# Designing a minibinder for a bacterial ferrous iron transporter FeoA-like domain-containing protein

Target sequence: MCLLHMKVGEMACIDALNVNSELKKRLNALGFIRDTNICIKNFGLFKSTVQVMINHSFIALRKSEASLIEVHKI

Starting binder: MPTYESFKKKFPKLVEALEKEAKKKGLEIFIRFKVDENGEKYAVVAEVDSEGNKYIFISTKEQFMKDVLEFAREHGLKVNGLEAFLFN

In silico complex, binder last:
């Protein structure tokens, strides 16, 4: 399933990044790596963003980016 | 470039609505308007939760306008001249 379909407070584990190489490098640098746990903390004020916690970091993603991150619930 | 204060002064109903909706989500919102090295104008948005965690994202002019116009439409707010005020 994609990260965007998780509910606030749910924990998931990253399975894949279905993104181009440029975006993949950026996401990897922020800690979005296969087998990493991630949590949806909130949805942003605008409908275009989601707020996540990953590796103790708090990161805003665009929903277009979050929809390309495959996860499974844990 | 406009400041958050000048934005709030020019579009008080819009900014008040943004701040009110953020508060409902437990967030405080801050917006800065900037120009990059190539002269391209953009916005930096920070949303801060009650624990002090900062969620910062950078919006192109187009992305920011899309977000704010959608918000304004959903809240029945008139924002005539918004893009020109912020980015021209």
């Amino acid at each position: 399933m994609c990260l965007l379909h998780m509910k606030v407070g749910e924990m998931a584990c990253i399975d894949a990044l279905n993104v181009n190489s440029e975006l993949k490098k950026r996401l990897n640098a922020l800690g979005f790596i296969r087998d990493t746990n991630i949590c949806i903390k909130n949805f942003g004020l605008f409908k275009s963003t989601v707020q996540v916690m990953i590796n103790h970091s708090f990161i805003a993603l665009r929903k277009s980016e979050a929809s390309l991150i495959e996860v499974h619930k844990i | 470039m406009p400041t958050y204060e000048s934005f709030k002064k020019k579009f008080p109903k819009l900014v008040e609505a943004l701040e009110k909706e953020a508060k409902k989500k437990g967030l405080e919102i801050f917006i800065r308007f900037k120009v990059d090295e190539n002269g391209e104008k953009y916005a930096v948005v920070a949303e801060v939760d009650s624990e002090g965690n900062k969620y910062i994202f950078i919006s192109t002019k187009e992305q920011f306008m899309k977000d704010v116009l959608e918000f304004a439409r959903e809240h029945g707010l008139k924002v005539n001249g918004l893009e020109a005020f912020l980015f021209n």

Every structure and binding effect described here is computed, and none is measured.

## A22I and D67R

Binder Ala22 rests on target Leu45, while binder Asp67 touches the target's Phe46, hydrogen-bonds to Ser48 and forms a salt bridge with Arg62. What do isoleucine and arginine do here?

Prediction: Computed binding goes down sharply, leaving no reliable bound structure. Arginine may repel Arg62 and isoleucine may crowd Leu45, but their effects cannot be separated.

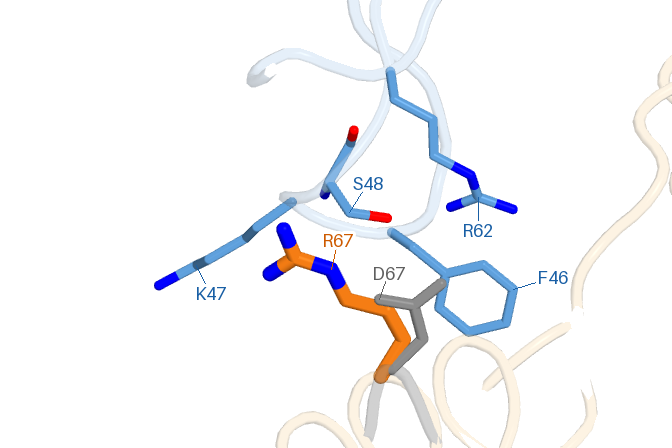
D67R overlaid on the parent pose near target Phe46, Ser48 and Arg62, with the old side chain gray, the new one orange and target residues blue. Each close-up shows one of several predicted models, with close polar atoms joined by dashes; a bond that most other predictions lack is treated as absent in the text.

## D67E and E74F

Binder Asp67 pairs with target Arg62, and binder Glu74 with target Lys47. What if the first grows longer and the second turns aromatic?

Prediction: The pair is expected to reduce affinity greatly, and the complex cannot be modelled with confidence. Phenylalanine cannot form a salt bridge, and glutamate may overshoot aspartate's partners.

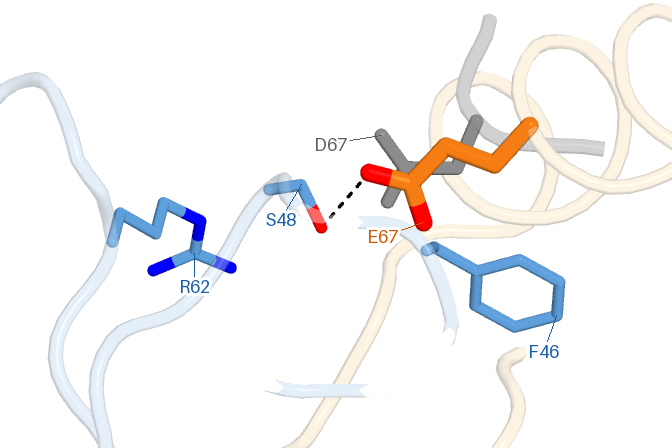
D67E beside target Phe46, Ser48 and Arg62.

## L27K and Y55F

Binder strand residues Leu27 and Tyr55 both touch target Gln51, and Tyr55 also meets target Phe58. How do lysine and phenylalanine compare?

Prediction: The candidate is predicted to be neutral, so the starting sequence remains the parent. Lys27 hydrogen-bonds to the target's Gln51 and Phe43 backbone, and Phe55 keeps the ring's contacts while adding target Lys41. Binder Lys25 loses its contacts, perhaps offsetting these gains.

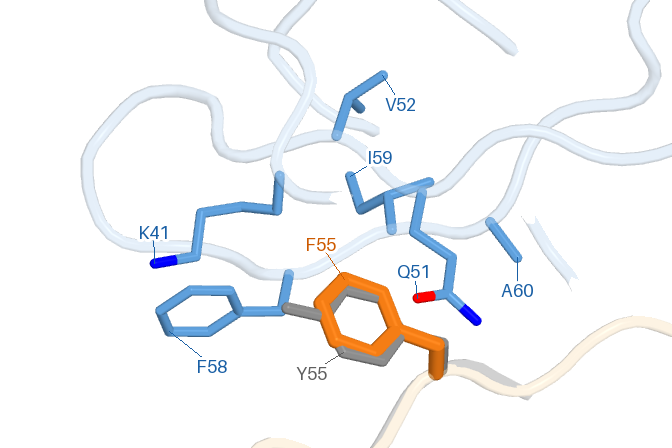
Y55F among target Lys41, Gln51 and Phe58.

## A22G and L27M

Binder Ala22 sits against target Leu45, and binder Leu27 against target Gln51. What follows from removing a methyl group at 22 and putting a flexible chain at 27?

Prediction: The modelled interaction gets much stronger, and this candidate becomes the parent sequence. Gly22 only grazes Leu45, while Met27 reaches target Asn42 and Leu45. Binder Glu21 now meets Leu45, and binder Lys25 hydrogen-bonds to the backbone of target Phe43 and Gly44. The helix may settle better against this target loop.

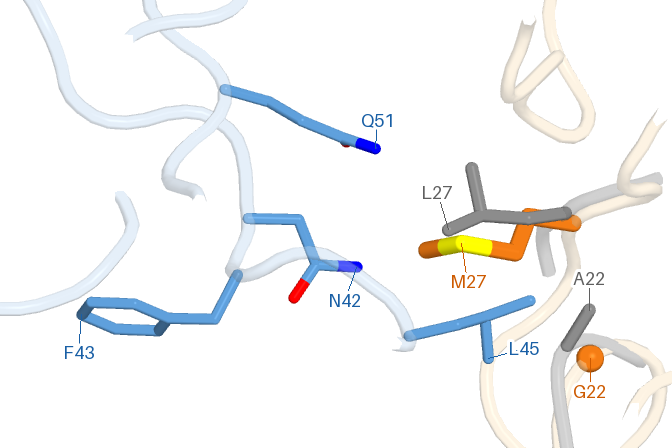
A22G and L27M around target Asn42, Leu45 and Gln51.

## E21D and I29L

Binder Glu21 leans on target Leu45, and binder Ile29 on both Leu45 and Phe46. Are their close chemical relatives interchangeable with them?

Prediction: These changes are predicted to impair binding severely. Asp21 hardly reaches Leu45, and Leu29 loses Phe46. Either could loosen the fit around the target's hydrophobic loop.

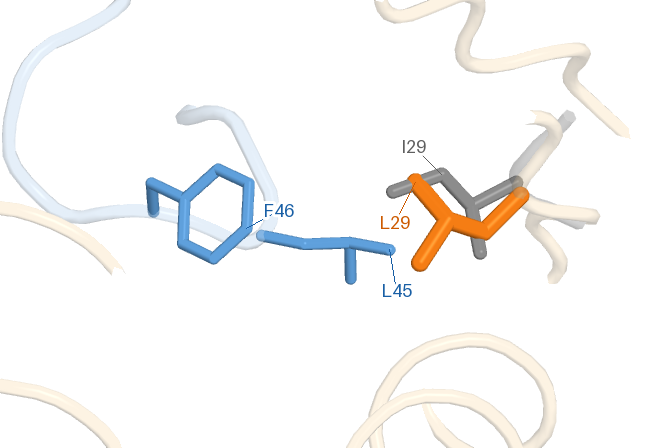
I29L next to target Leu45 and Phe46.

## M27L

Binder Met27 contacts target Asn42 and Leu45. What happens when leucine returns, with Gly22 still in place?

Prediction: The reversal is predicted to be neutral, and the parent keeps Met27. Leu27 goes back to target Gln51, and binder Lys25 loses its backbone hydrogen bonds, apparently at little cost. This points to Gly22 as the main source of the earlier gain.

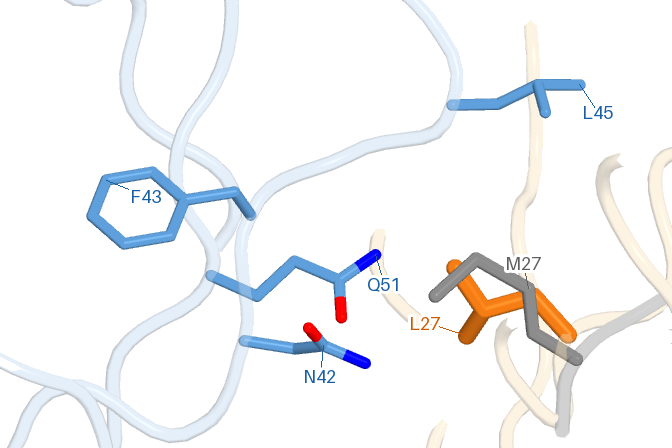
M27L near target Asn42, Leu45 and Gln51.

## N53L and Y55R

Binder Asn53 touches target Phe58, while binder Tyr55 lies across the target's Lys41, Gln51, Phe58 and Ile59. Can leucine and arginine take over?

Prediction: Together they are predicted to be strongly deleterious, yielding no trustworthy complex. Arginine replaces a broad ring with a positive charge near Lys41, a plausible cause, though Leu53 may contribute.

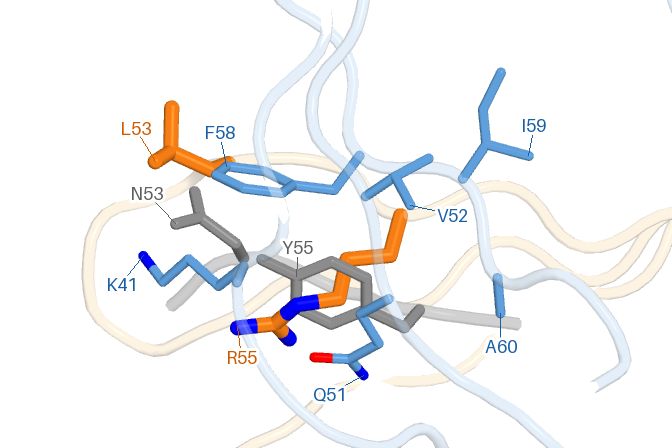
N53L and Y55R facing target Lys41, Gln51 and Phe58.

## M27H

Binder Met27 spans target Asn42 and Leu45. How does a histidine ring fare there?

Prediction: Computed binding goes down steeply. His27 retains Asn42 but not Leu45, and binder Ile29 loses target Phe46. Leucine also misses Leu45 without penalty, so the rigid ring's shape is a likelier problem than that lost contact.

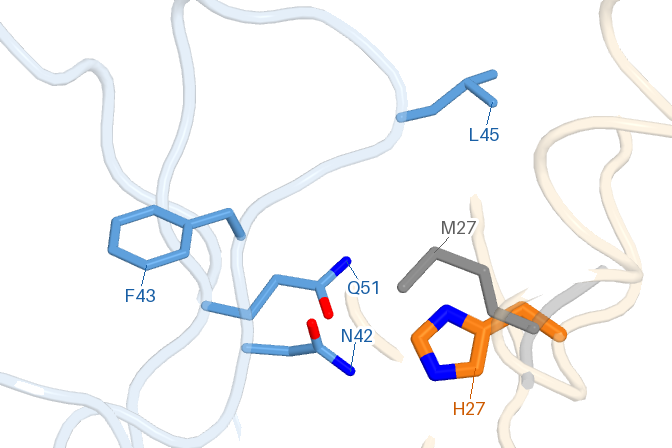
M27H beside target Asn42 and Leu45.

## F71I

Binder Phe71, on the third helix, meets target Phe46. Can isoleucine do the same job?

Prediction: Isoleucine is expected to reduce affinity substantially. It touches both Leu45 and Phe46, but binder Leu18 loses Phe46. The larger aromatic ring may be needed to hold the surrounding cluster in shape.

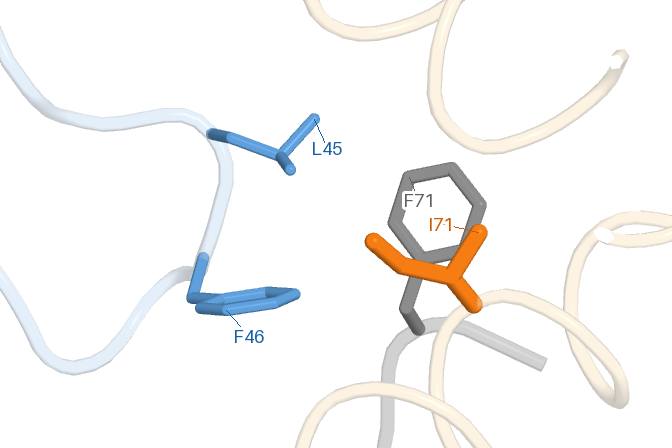
F71I against target Leu45 and Phe46.

## F71V

What if binder Phe71, the aromatic neighbor of target Phe46, becomes valine?

Prediction: The modelled interaction gets far weaker, with no dependable binding mode. Valine is smaller than isoleucine and probably leaves more of the ring's space unfilled.

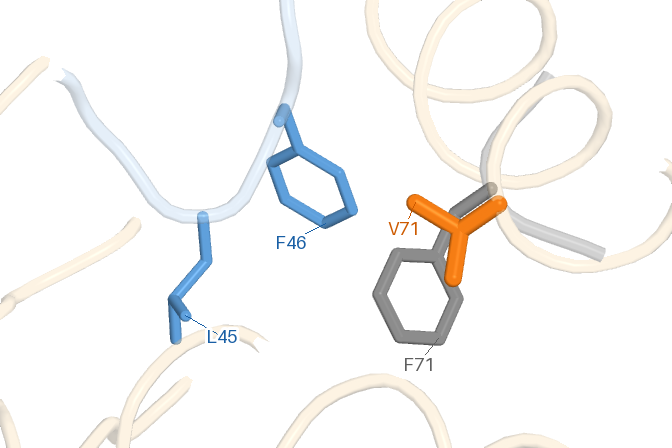
F71V overlaid on the parent pose near target Leu45 and Phe46.

## D67N

Binder Asp67 engages the target's Phe46, Ser48 and Arg62. Can a similarly sized amide substitute?

Prediction: This single change is predicted to impair binding heavily, and the binder's placement becomes uncertain. Asparagine can still hydrogen-bond, so the negative charge near Arg62 appears important.

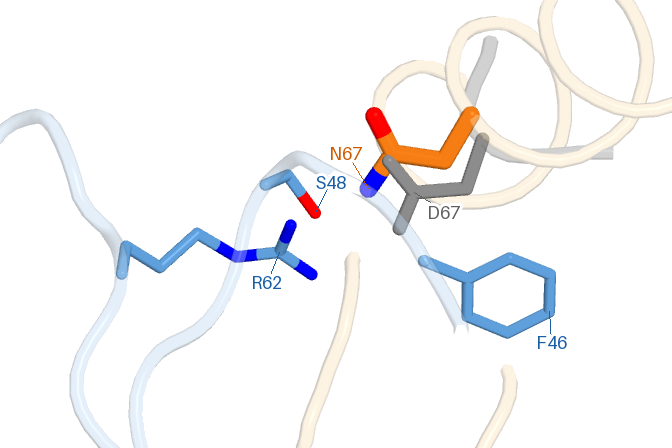
D67N overlaid on the parent pose near target Phe46, Ser48 and Arg62.

## N53L and Y55V

Binder Asn53 and Tyr55 share target Phe58, with the tyrosine also covering neighboring strand residues. What do two aliphatic side chains offer?

Prediction: Computed binding goes down dramatically, and no convincing complex emerges. Valine probably covers too little surface, but Leu53, also present in the arginine candidate, could be responsible in both.

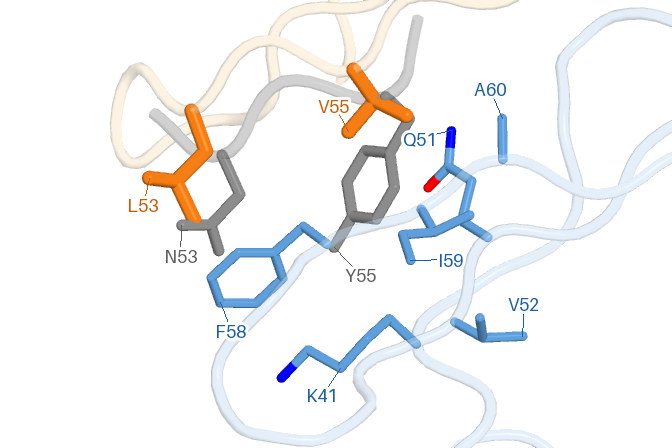
N53L and Y55V overlaid on the parent pose near target Gln51 and Phe58.

## F11Y

Binder Phe11 lies in a loop and makes no consistent contact with the target. Does adding a hydroxyl matter?

Prediction: The change is predicted to be beneficial, and Tyr11 joins the parent sequence. It also stays clear of the target. Binder Leu18 gains target Leu45 while binder Met27 loses it, among other shifts, but the contacts do not explain the improvement.

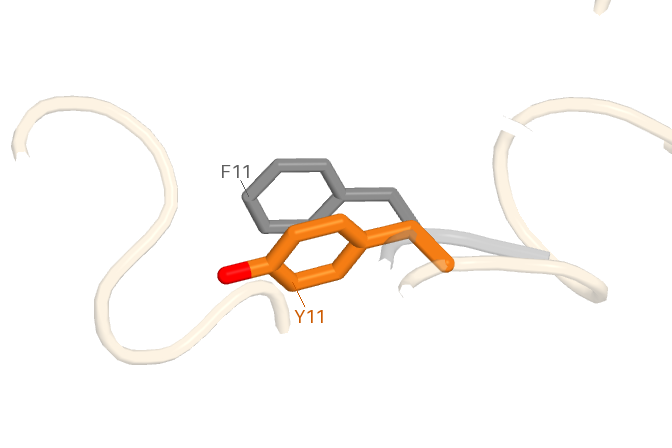
F11Y, with no target residue close enough to draw.

## K54M and Y55N

Binder Lys54 only brushes target Phe58, whereas binder Tyr55 now covers the target's Gln51, Phe58, Ile59 and Ala60. How do methionine and asparagine perform?

Prediction: The candidate is predicted to be highly deleterious and has no well-defined bound position. Losing the ring at 55 is again a reasonable suspect, although Met54's effect is unknown.

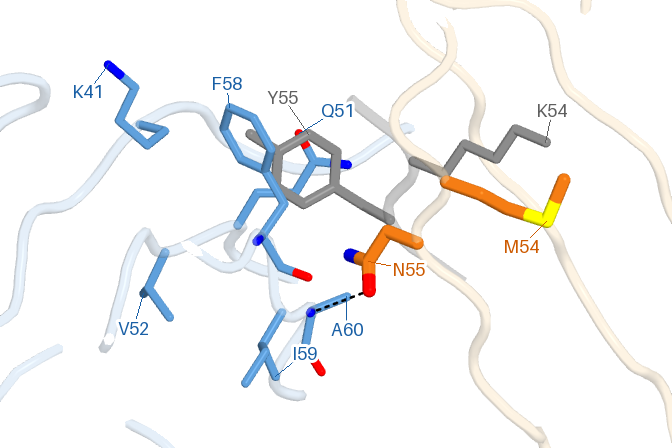
K54M and Y55N near target Gln51, Phe58, Ile59 and Ala60.

## E51R and Q63K

Binder Glu51, in a loop, sits at the edge of target Lys41, and binder Gln63 rests against target Arg62. What do two basic residues bring?

Prediction: The modelled interaction gets much weaker, and its geometry is unresolved. Each change puts positive charge near a positive target residue, so repulsion at either site is plausible.

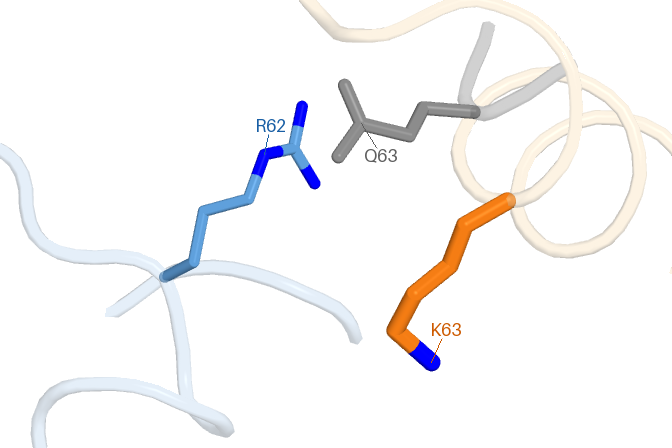
Q63K overlaid on the parent pose beside target Arg62.

## D67Q

In the current parent, binder Asp67 touches target Phe46 and hydrogen-bonds to target Ser48. Does glutamine suit this spot?

Prediction: Glutamine is expected to reduce affinity markedly, giving no credible docked structure. Although this parent shows no direct salt bridge from Asp67 to target Arg62, the replacements tried all suggest a need for a short, negative side chain.

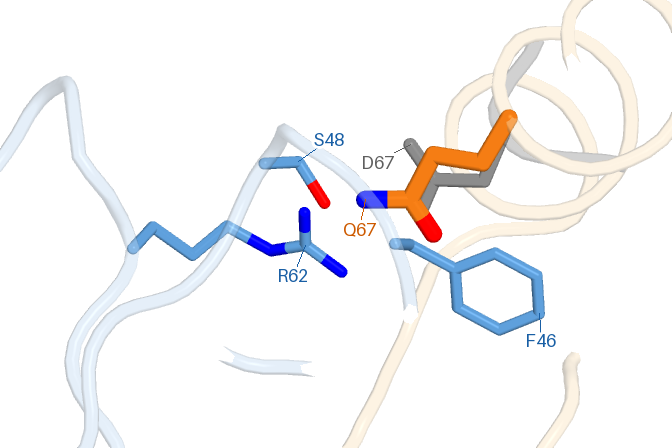
D67Q overlaid on the parent pose near target Phe46, Ser48 and Arg62.

## E21F and V68A

Binder Glu21 contacts target Leu45, and binder Val68 contacts target Phe46. What comes of enlarging one and trimming the other?

Prediction: Computed binding goes down by a wide margin. Phe21 maintains the Leu45 contact, but Ala68 scarcely reaches Phe46, which binder Phe64 now touches. A gap beside Phe46 could be the cause, though Phe21 may share the blame.

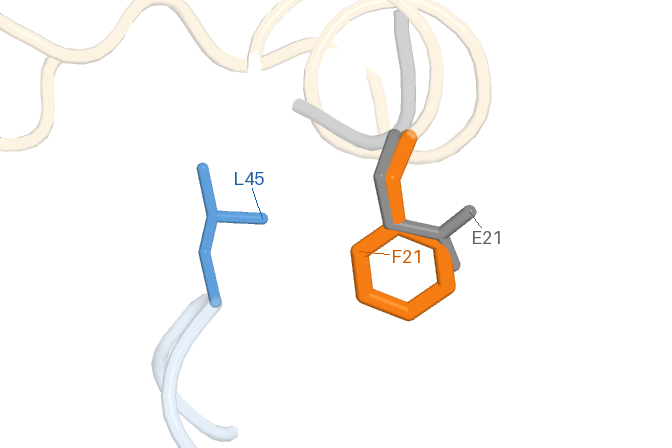
E21F next to target Leu45.

## What this target wants

The best design carries F11Y, A22G and L27M. It has a confidently modelled interface and is predicted to bind far better than the starting sequence.

Final binder: MPTYESFKKKYPKLVEALEKEGKKKGMEIFIRFKVDENGEKYAVVAEVDSEGNKYIFISTKEQFMKDVLEFAREHGLKVNGLEAFLFN

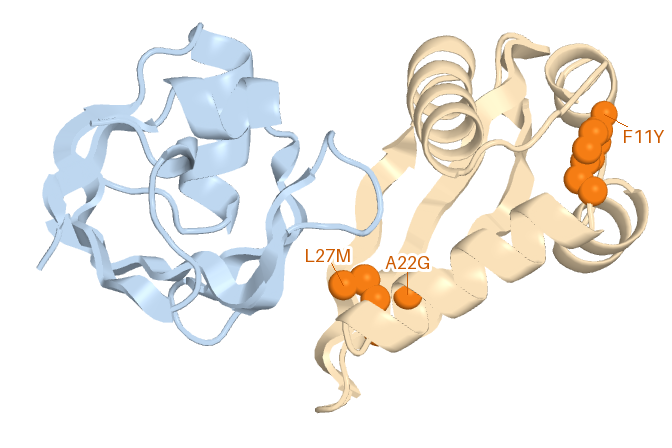
The final complex, with the target pale blue, the binder pale orange and side chains that differ from the start as orange spheres.

The predictions favor a close hydrophobic fit around the target's Leu45 and Phe46, supplied by binder Leu18, Ile29, Val68 and the full ring of Phe71, with Glu21 and Lys25 flanking Leu45. Nearby, they favor glycine at 22 and methionine or leucine at 27. Tyrosine at 11 helps from outside the interface.

Across the target's strands, they favor an aromatic residue at binder position 55, supported by Asn53 and Phe57, though 55 is never changed alone. Among polar contacts, the clearest preference is for binder Asp67 beside target Ser48. The final model also uses hydrogen bonds from binder Glu47 to the target's Gln51 and Leu45 backbone and from binder Ser59 to target Arg62, plus a salt bridge from binder Glu74 to target Lys47.

The predictions argue against replacing Asp67, shrinking Phe71 or placing histidine at 27. More tentatively, since the evidence comes from paired changes, they discourage removing the ring at 55, trimming Val68 or adding positive charge near the target's Lys41 and Arg62.